Changes to a nanobody against a Streptomyces sensor domain-containing protein

The starting design was a 122-residue nanobody that lay against strands and loops of the target, a Streptomyces sensor domain-containing protein, mostly through CDR3.

Target sequence: MARKSGRRLAAVAALLTAVGLTSACGDGTEPADAAKNPGNATSTAAGKPARRTEPLTAAELRPALLTAEQVVGFEITGSSARDGAAEESSYDAEETVSPDACRPVRDATKGDGEETAAAQSTMYRGKSALAPRSTNLLSYSEEAARTRMTLLREALGTCDRFSFSNAFGKAAVTSEVLDAPDLGDDTLRYRTLSRLDEGGFAWKLVTAVRVGGVIATMDVQEVTGPLSPEKLATFKPEPGPDEEVIAGLVENVTDAQGASGR

Starting nanobody: QVQLQESGGGSVQAGGSLKLSCAASGRTEGIYLMGWFRQAPGQDREFVATIEWDGKPRYADSVKGRFTISRDNAKNTGYLQMNSLKPEDTAVYYCAALASFGGNPSDPWLYWGQGTQVTVSS

This is the structural model for those sequences.
């Protein structure tokens, strides 16, 4: 059992029973008349669905992953979920990022050690795909998720060029901020091009969406061998049908965080 | 690190056959795809064939029916059997591998071999 226990965040669950007091009864101190008008009593809050405040667990994140029915045209090839932060063994090699301030761009789809749970899945677009599409759910407190999105946004503003090095090789990276879809509470989209020291190129299109305390990411990666300067300058990663997939993932996370009856 | 070493290249007359091998060494447990690409002088490297961990092959249209890719996972070695060779198959052939380590499949790393020359004379 590597899971940390000993914090009294379970007392927050006891406060959910205090919310039960607000739903109890037709007494004058209890909003019985509000309960008779569920749609009307909640109309002023109708645009802001009730969300739990505790981070989601692995057991709660797993059903928020995309299903085969949601990704027609893709084959889901693996999924996993864990409570706690990634173990150090999930990283095979020490990695340096230069400038270090650019690490949020490099690590946007990975746990940073502050997540309390994570889930991920991998899928391929038919038999022609050479690289997977990956979705990731990273669960945080809402404050920590907001901070992570802020750090990513700030890094994207200054890290149009950076490098990283690990046991597998070195890469020189350029990044470009893209127009983001209007999803969840906060959305960023960007593309990186990595020039690999063996002469190939890797493109990654990342969409990161915060929904409360969860950061949902989807990345589309395309890898090539060496390209002529002309072809490199005009290469555009195919976006595919991923907009509907990303929206579906965000909907699943929203449902997992809502108090609505499912 | 993963290292890839090709062998089996050479010269052959049109209509002939060659079999290329690609031996992987180093941290090979993360390799989920192996493949072959080729590059003629003055051209970009082009896809020839790939094979996934589970043995599913894919081929460029130009080589379907003539080339067969296979792999031996116990030896971490991929093979390209090239039959009915044509002069336009002349190129340097590169082995490639995609690996994903650390449990993050969204961050694959691409490895290349040094290349082996295939020359098909008319």
């Amino acid at each position: 059992m590597a899971r940390k226990s000993g914090r009294r965040l379970a007392a927050v669950a006891a406060l959910l029973t205090a919310v039960g007091l607000t739903s109890a009864c037709g007494d004058g101190t209890e909003p019985a008349d509000a309960a008779k008008n569920p749609g009307n009593a909640t109309s002023t809050a109708a645009g802001k669905p009730a969300r739990r405040t505790e981070p989601l667990t692995a057991a709660e994140l797993r059903p928020a992953l995309l299903t085969a029915e949601q990704v027609v045209g893709f084959e889901i090839t693996g999924s996993s979920a864990r409570d706690g932060a990634a173990e150090e063994s999930s990283y095979d090699a020490e990695e340096t990022v230069s400038p270090d301030a650019c690490r949020p761009v490099r690590d946007a789809t990975k746990g940073d050690g502050e997540e309390t749970a994570a889930a991920q899945s991998t899928m391929y677009r038919g038999k022609s795909a050479l690289a997977p599409r990956s979705t990731n759910l990273l669960s945080y407190s809402e404050e920590a998720a907001r901070t992570r999105m802020t750090l990513l946004r700030e890094a994207l503003g200054t890290c149009d060029r950076f490098s990283f090095s690990n046991a597998f090789g070195k890469a020189a990276v350029t990044s470009e901020v893209l127009d983001a879809p209007d999803l969840g509470d906060d959305t960023l989209r960007y593309r990186t091009l990595s020039r690999l020291d063996e002469g190939g190129f890797a493109w990654k299109l990342v969409t990161a969406v915060r929904v409360g305390g969860v950061i949902a990411t989807m990345d589309v990666q395309e890898v090539t061998g060496p390209l002529s300067p002309e072809k490199l300058a005009t290469f555009k990663p195919e976006p595919g049908p991923d907009e509907e997939v990303i929206a579906g993932l965000v909907e699943n996370v929203t449902d997992a965080q809502g108090a609505s009856g499912r | 690190q993963v290292q890839l070493q090709e062998s089996g290249g050479g010269s052959v007359q049109a209509g002939g056959s060659l079999k290329l091998s690609c031996a992987a060494s180093g941290r090979t447990e993360g390799i989920y795809l192996m493949g072959w690409f080729r590059q003629a002088p003055g051209q970009d490297r082009e896809f020839v064939a790939t094979i996934e961990w589970d043995g599913k092959p894919r081929y460029a249209d130009s080589v379907k029916g003539r080339f067969t890719i296979s792999r031996d996972n116990a030896k971490n070695t991929g093979y390209l059997q090239m039959n009915s060779l044509k002069p336009e198959d002349t190129a340097v052939y590169y082995c490639a591998a995609l690996a994903s380590f650390g449990g993050n499949p969204s961050d694959p790393w691409l490895y290349w071999g040094q290349g082996t020359q295939v020359t098909v004379s008319s």

Numbering runs sequentially along each chain, without an antibody scheme. The nanobody's Asp107 formed salt bridges with target Arg106 and Lys110, while its Phe101, Trp109 and Tyr111 gathered around target Phe168. All structures and binding effects here were computed by modelling, and none was measured. Each mutant was compared with the parent sequence, meaning the best design up to that point.

The first mutant, F101G with W109T in CDR3, was predicted to bind more weakly. Phe101 had rested on target Phe168, and Trp109 on Phe164, Phe168, Gly169 and Leu196. The mutant could not be placed reliably. Removing two aromatics together may have cost too much nonpolar contact.

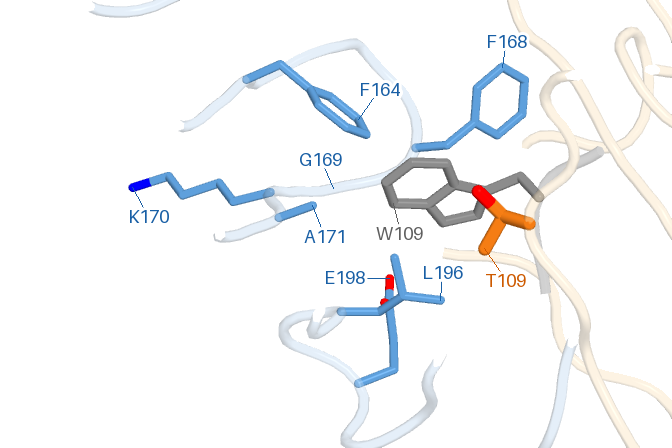
W109T near target Phe164, Phe168 and Leu196, with the old side chain gray, the new one orange and target residues blue. Only one of the repeated predictions is pictured each time, with dashes for its possible hydrogen bonds; the discussion ignores those that don't recur across predictions.

Y32W in CDR1 with L110W in CDR3 gave a predicted loss. Tyr32 had touched target Pro132, and Leu110 had lain against Val223 and Thr224. Both replacements added bulk, but with the mutant's position uncertain, crowding at either site was only a guess.

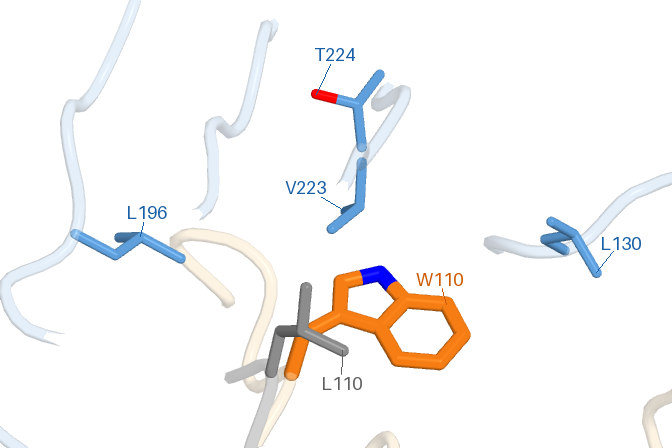
L110W overlaid on the parent's pose, near target Leu130, Val223 and Thr224.

G103Y, N104E and Y111L, all in CDR3, were together predicted to weaken binding. Gly103 had grazed target Gln120, Asn104 had leaned on Lys110, and Tyr111 on Phe168. Glutamate might seem a good partner for that lysine, but no dependable binding arrangement emerged, and the three effects could not be separated.

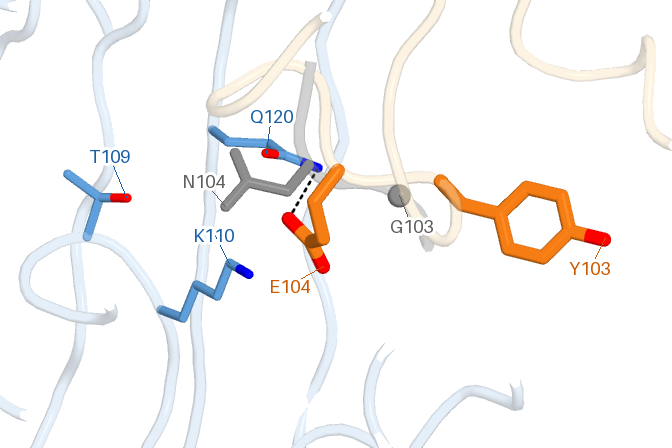
G103Y and N104E beside target Thr109, Lys110 and Gln120.

K56Y in CDR2 with F101P in CDR3 was predicted to bind more tightly. Lys56 had scarcely reached target Glu75, whereas Tyr56 hydrogen-bonded to it and lay against both Glu75 and Thr77. Pro101 kept the contact with target Phe168 and added Tyr91, and may also have stiffened the loop. Either change could have driven the gain, and both entered the parent sequence.

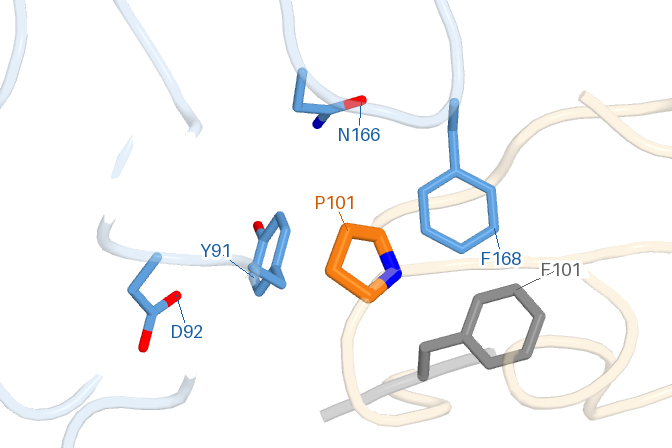
F101P among target Tyr91, Asn166 and Phe168.

A large predicted loss followed D107N with W109T in CDR3. Asn107 lacked the charge that had paired Asp107 with target Arg106, and Thr109 was much smaller than the tryptophan covering the Phe168 region. The model found no convincing placement, leaving the cause unresolved.

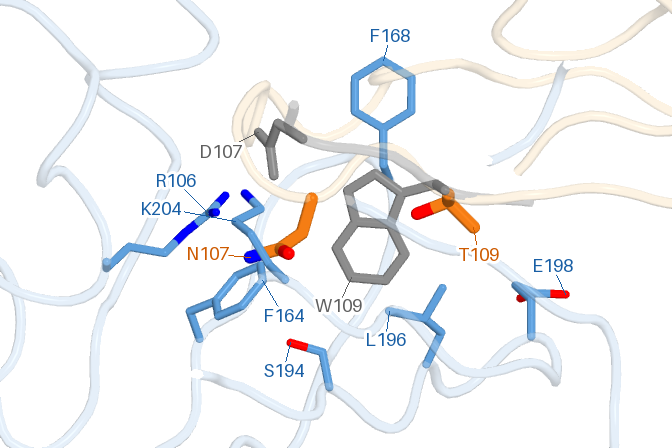
D107N and W109T overlaid on the parent's pose, near target Arg106, Phe168 and Leu196.

Combining Y32W in CDR1 with P108L and W109T in CDR3 was predicted to weaken binding greatly. In this parent, Tyr32 had no consistent partner, Pro108 sat on target Gln221 and Val223, and Trp109 spanned the Phe168 region. The mutant's orientation was too uncertain for contacts to explain the result.

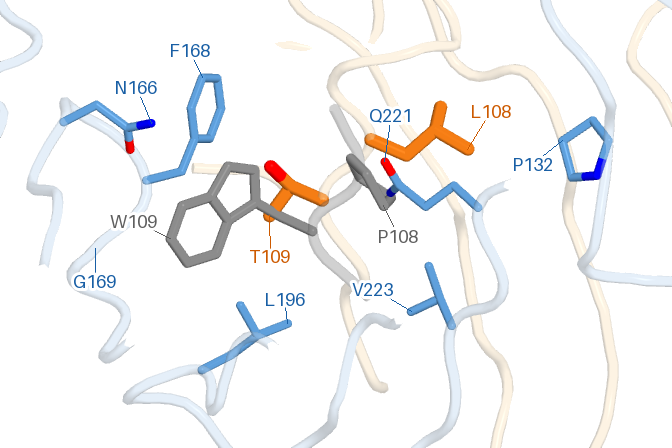
P108L and W109T near target Phe168, Leu196, Gln221 and Val223.

Y56L in CDR2 with S106D in CDR3 was predicted to bind more weakly. Leucine could not reproduce Tyr56's hydrogen bond to target Glu75. Ser106 had hydrogen-bonded to target Asp219, so aspartate there risked putting two negative charges together. Both explanations were inferences, since the mutant had no trustworthy pose.

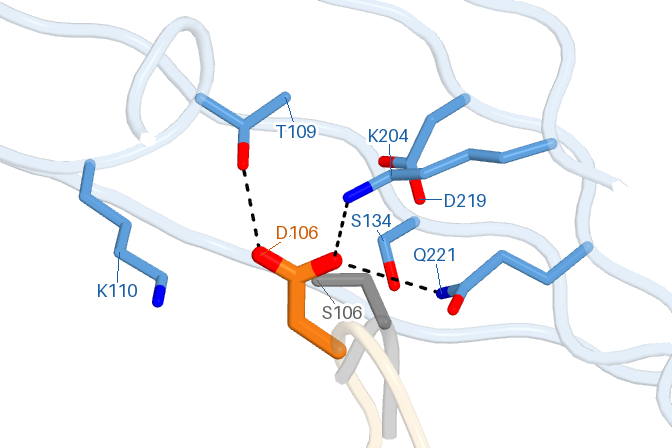
S106D near target Lys204, Asp219 and Gln221.

E52L in CDR2 with D107E and L110Y in CDR3 produced a large predicted loss. Leucine removed the group with which Glu52 had hydrogen-bonded to target Thr77. Glu107 kept the charge that had faced target Arg106 but on a longer arm, and Tyr110 was bulkier than the leucine on target Val223. Where this mutant sat remained unclear.

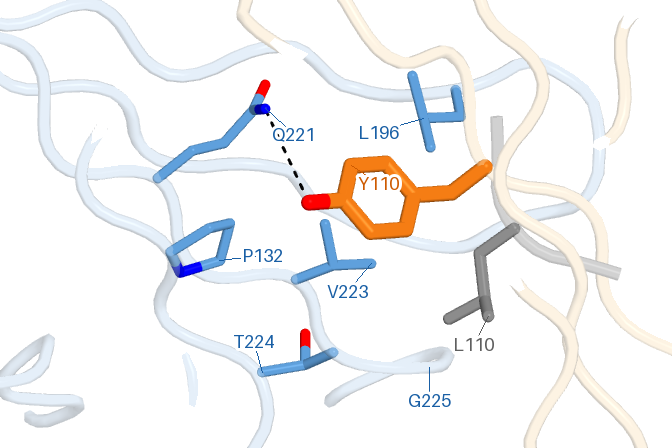
L110Y near target Leu196, Val223 and Thr224.

With P101L and W109Y in CDR3, predicted binding was much weaker. Pro101 had nestled against target Tyr91 and Phe168, and Trp109 against the surface from Phe164 to Ala171. Keeping one position nonpolar and the other aromatic was not enough to preserve a well-defined complex.

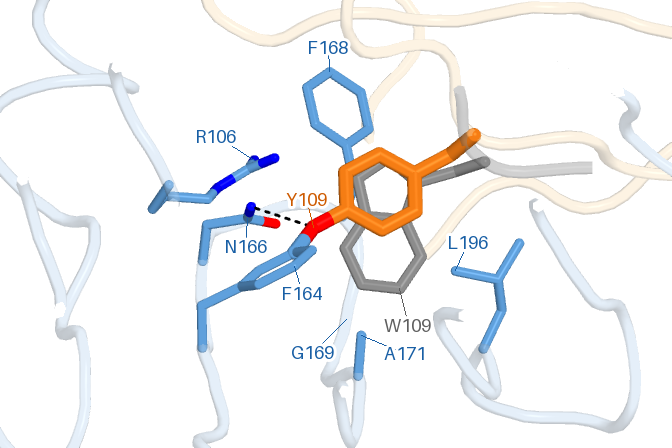
W109Y near target Phe164, Phe168 and Leu196.

G30L in CDR1 with T50V in CDR2 came out as a predicted loss. Gly30 had only brushed target Phe168, while Leu30 packed against both it and Tyr91. Val50 touched target Ala129 as threonine had. Elsewhere, nanobody Arg27 lost contact with target Ala167, and Arg58 lost its salt bridge to target Glu75, which may have outweighed the added packing.

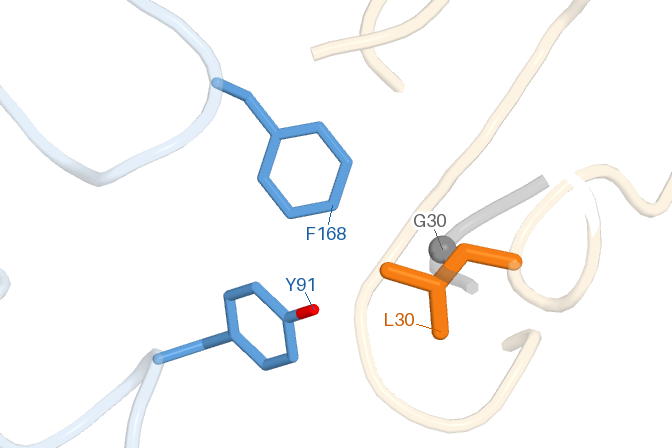
G30L beside target Tyr91 and Phe168.

D54N in CDR2 with P108L in CDR3 gave a predicted gain. Asp54 had lacked a stable partner, and Asn54 lightly touched target Thr77, perhaps helped by shedding a negative charge near Glu75. Leu108 met target Ala131 and Pro132, where proline had met Gln221 and Val223. Nanobody Tyr32 also settled on target Pro132, and Pro105 on Gln120. Both changes were carried forward, their separate contributions unknown.

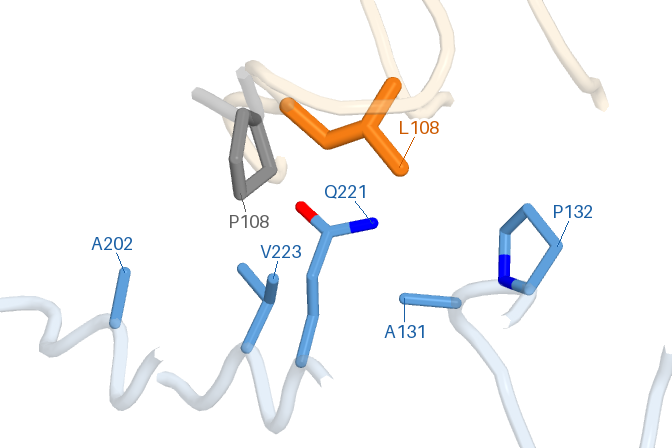
P108L among target Ala131, Pro132, Gln221 and Val223.

E29D and Y32W in CDR1, with W109T in CDR3, were predicted to bind much more tightly. Asp29 still touched target Tyr91 but lost glutamate's hydrogen bond. Trp32 extended tyrosine's contact with target Pro132 to Thr122 and Tyr124. Thr109 gave up tryptophan's broad contact and merely skimmed target Leu196. Meanwhile, nanobody Phe47 reached target Ala129, Arg58 hydrogen-bonded to the backbone of target Ser128, and Asp107 regained its salt bridge to target Lys110, suggesting that the interface had resettled.

All three joined the parent sequence. Y32W, P108L and W109T had given a large predicted loss together earlier, and this design differed from that mutant only by D54N and E29D, so context evidently mattered.

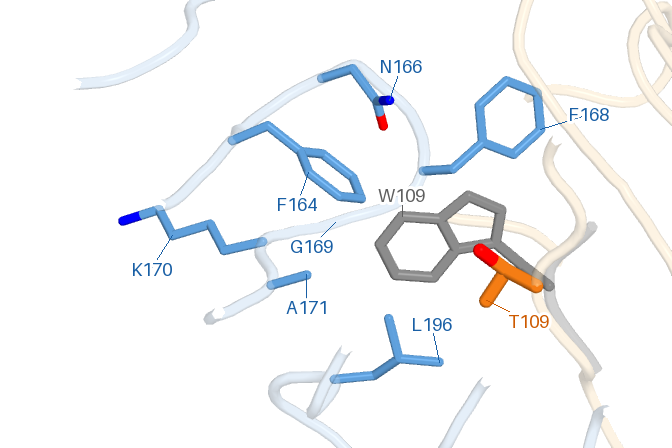
W109T near target Phe164, Phe168 and Leu196.

Y56H in CDR2 with S100R in CDR3 brought a large predicted loss. His56 kept the hydrogen bond to target Glu75 and the contact with Thr77, but no longer packed against Glu75. Ser100 had grazed target Phe168, whereas Arg100 grazed Arg3. Nanobody Asn104 and Pro105 also lost their contacts with target Gln120 and Thr122 respectively, hinting that CDR3 had shifted.

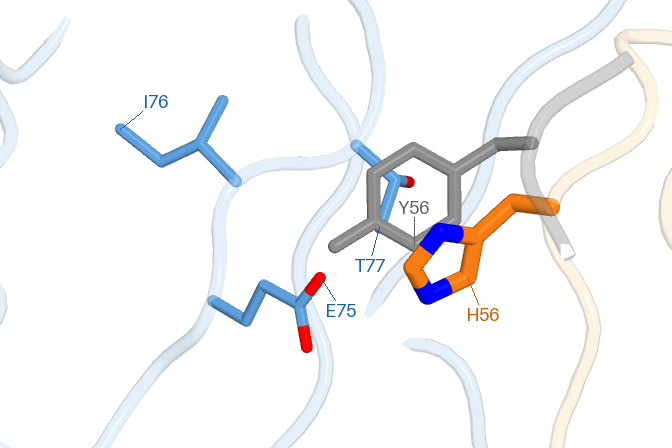
Y56H beside target Glu75, Ile76 and Thr77.

Y56H in CDR2 with D107L in CDR3 was predicted to bind far more weakly. Histidine again gave up packing against target Glu75. Leu107 made only glancing contacts where Asp107 had formed salt bridges with target Arg106 and Lys110. Losing those bridges plausibly outweighed any relief of repulsion from target Glu95, though histidine may have shared the cost.

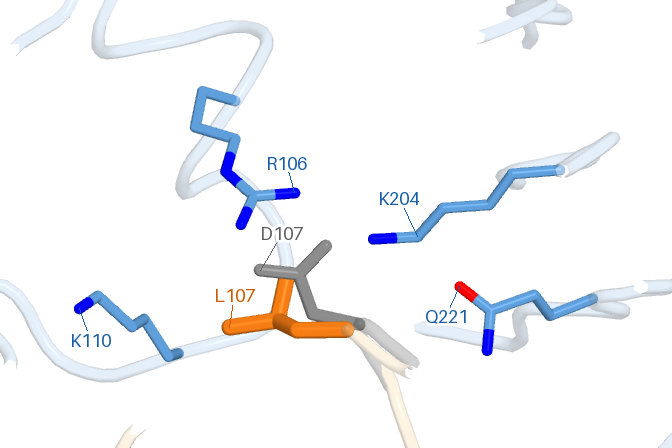
D107L near target Arg106, Lys110, Lys204 and Gln221.

The best design overall carried E29D, Y32W, D54N, K56Y, F101P, P108L and W109T. It was predicted to bind much more tightly than the start, with a confidently modelled interface.

Final nanobody: QVQLQESGGGSVQAGGSLKLSCAASGRTDGIWLMGWFRQAPGQDREFVATIEWNGYPRYADSVKGRFTISRDNAKNTGYLQMNSLKPEDTAVYYCAALASPGGNPSDLTLYWGQGTQVTVSS

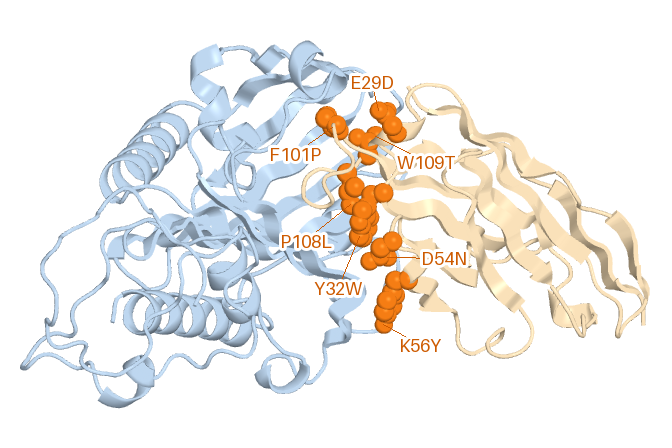
The final complex, with the target pale blue, the nanobody pale orange and side chains that differ from the start as orange spheres.

For this target, the predictions favored aspartate at nanobody position 107 facing target Arg106 and Lys110, and a small hydrogen-bonding serine at 106 for target Asn136 and Asp219. In CDR2 they favored Tyr56 and Arg58 at target Glu75, with polar Glu52 and Asn54 at Thr77. Nonpolar contact came from Trp32 on target Tyr124 and Pro132, Pro101 and Tyr111 on target Phe168, and Leu98 and Leu110 on target Leu130 and Val223. Position 109 could be small in a suitable background.

The predictions disfavored mutants that replaced Asp107 or Tyr56, put an acid at 106, or put an aromatic at 110. Every change was tested alongside others, so these preferences are tentative.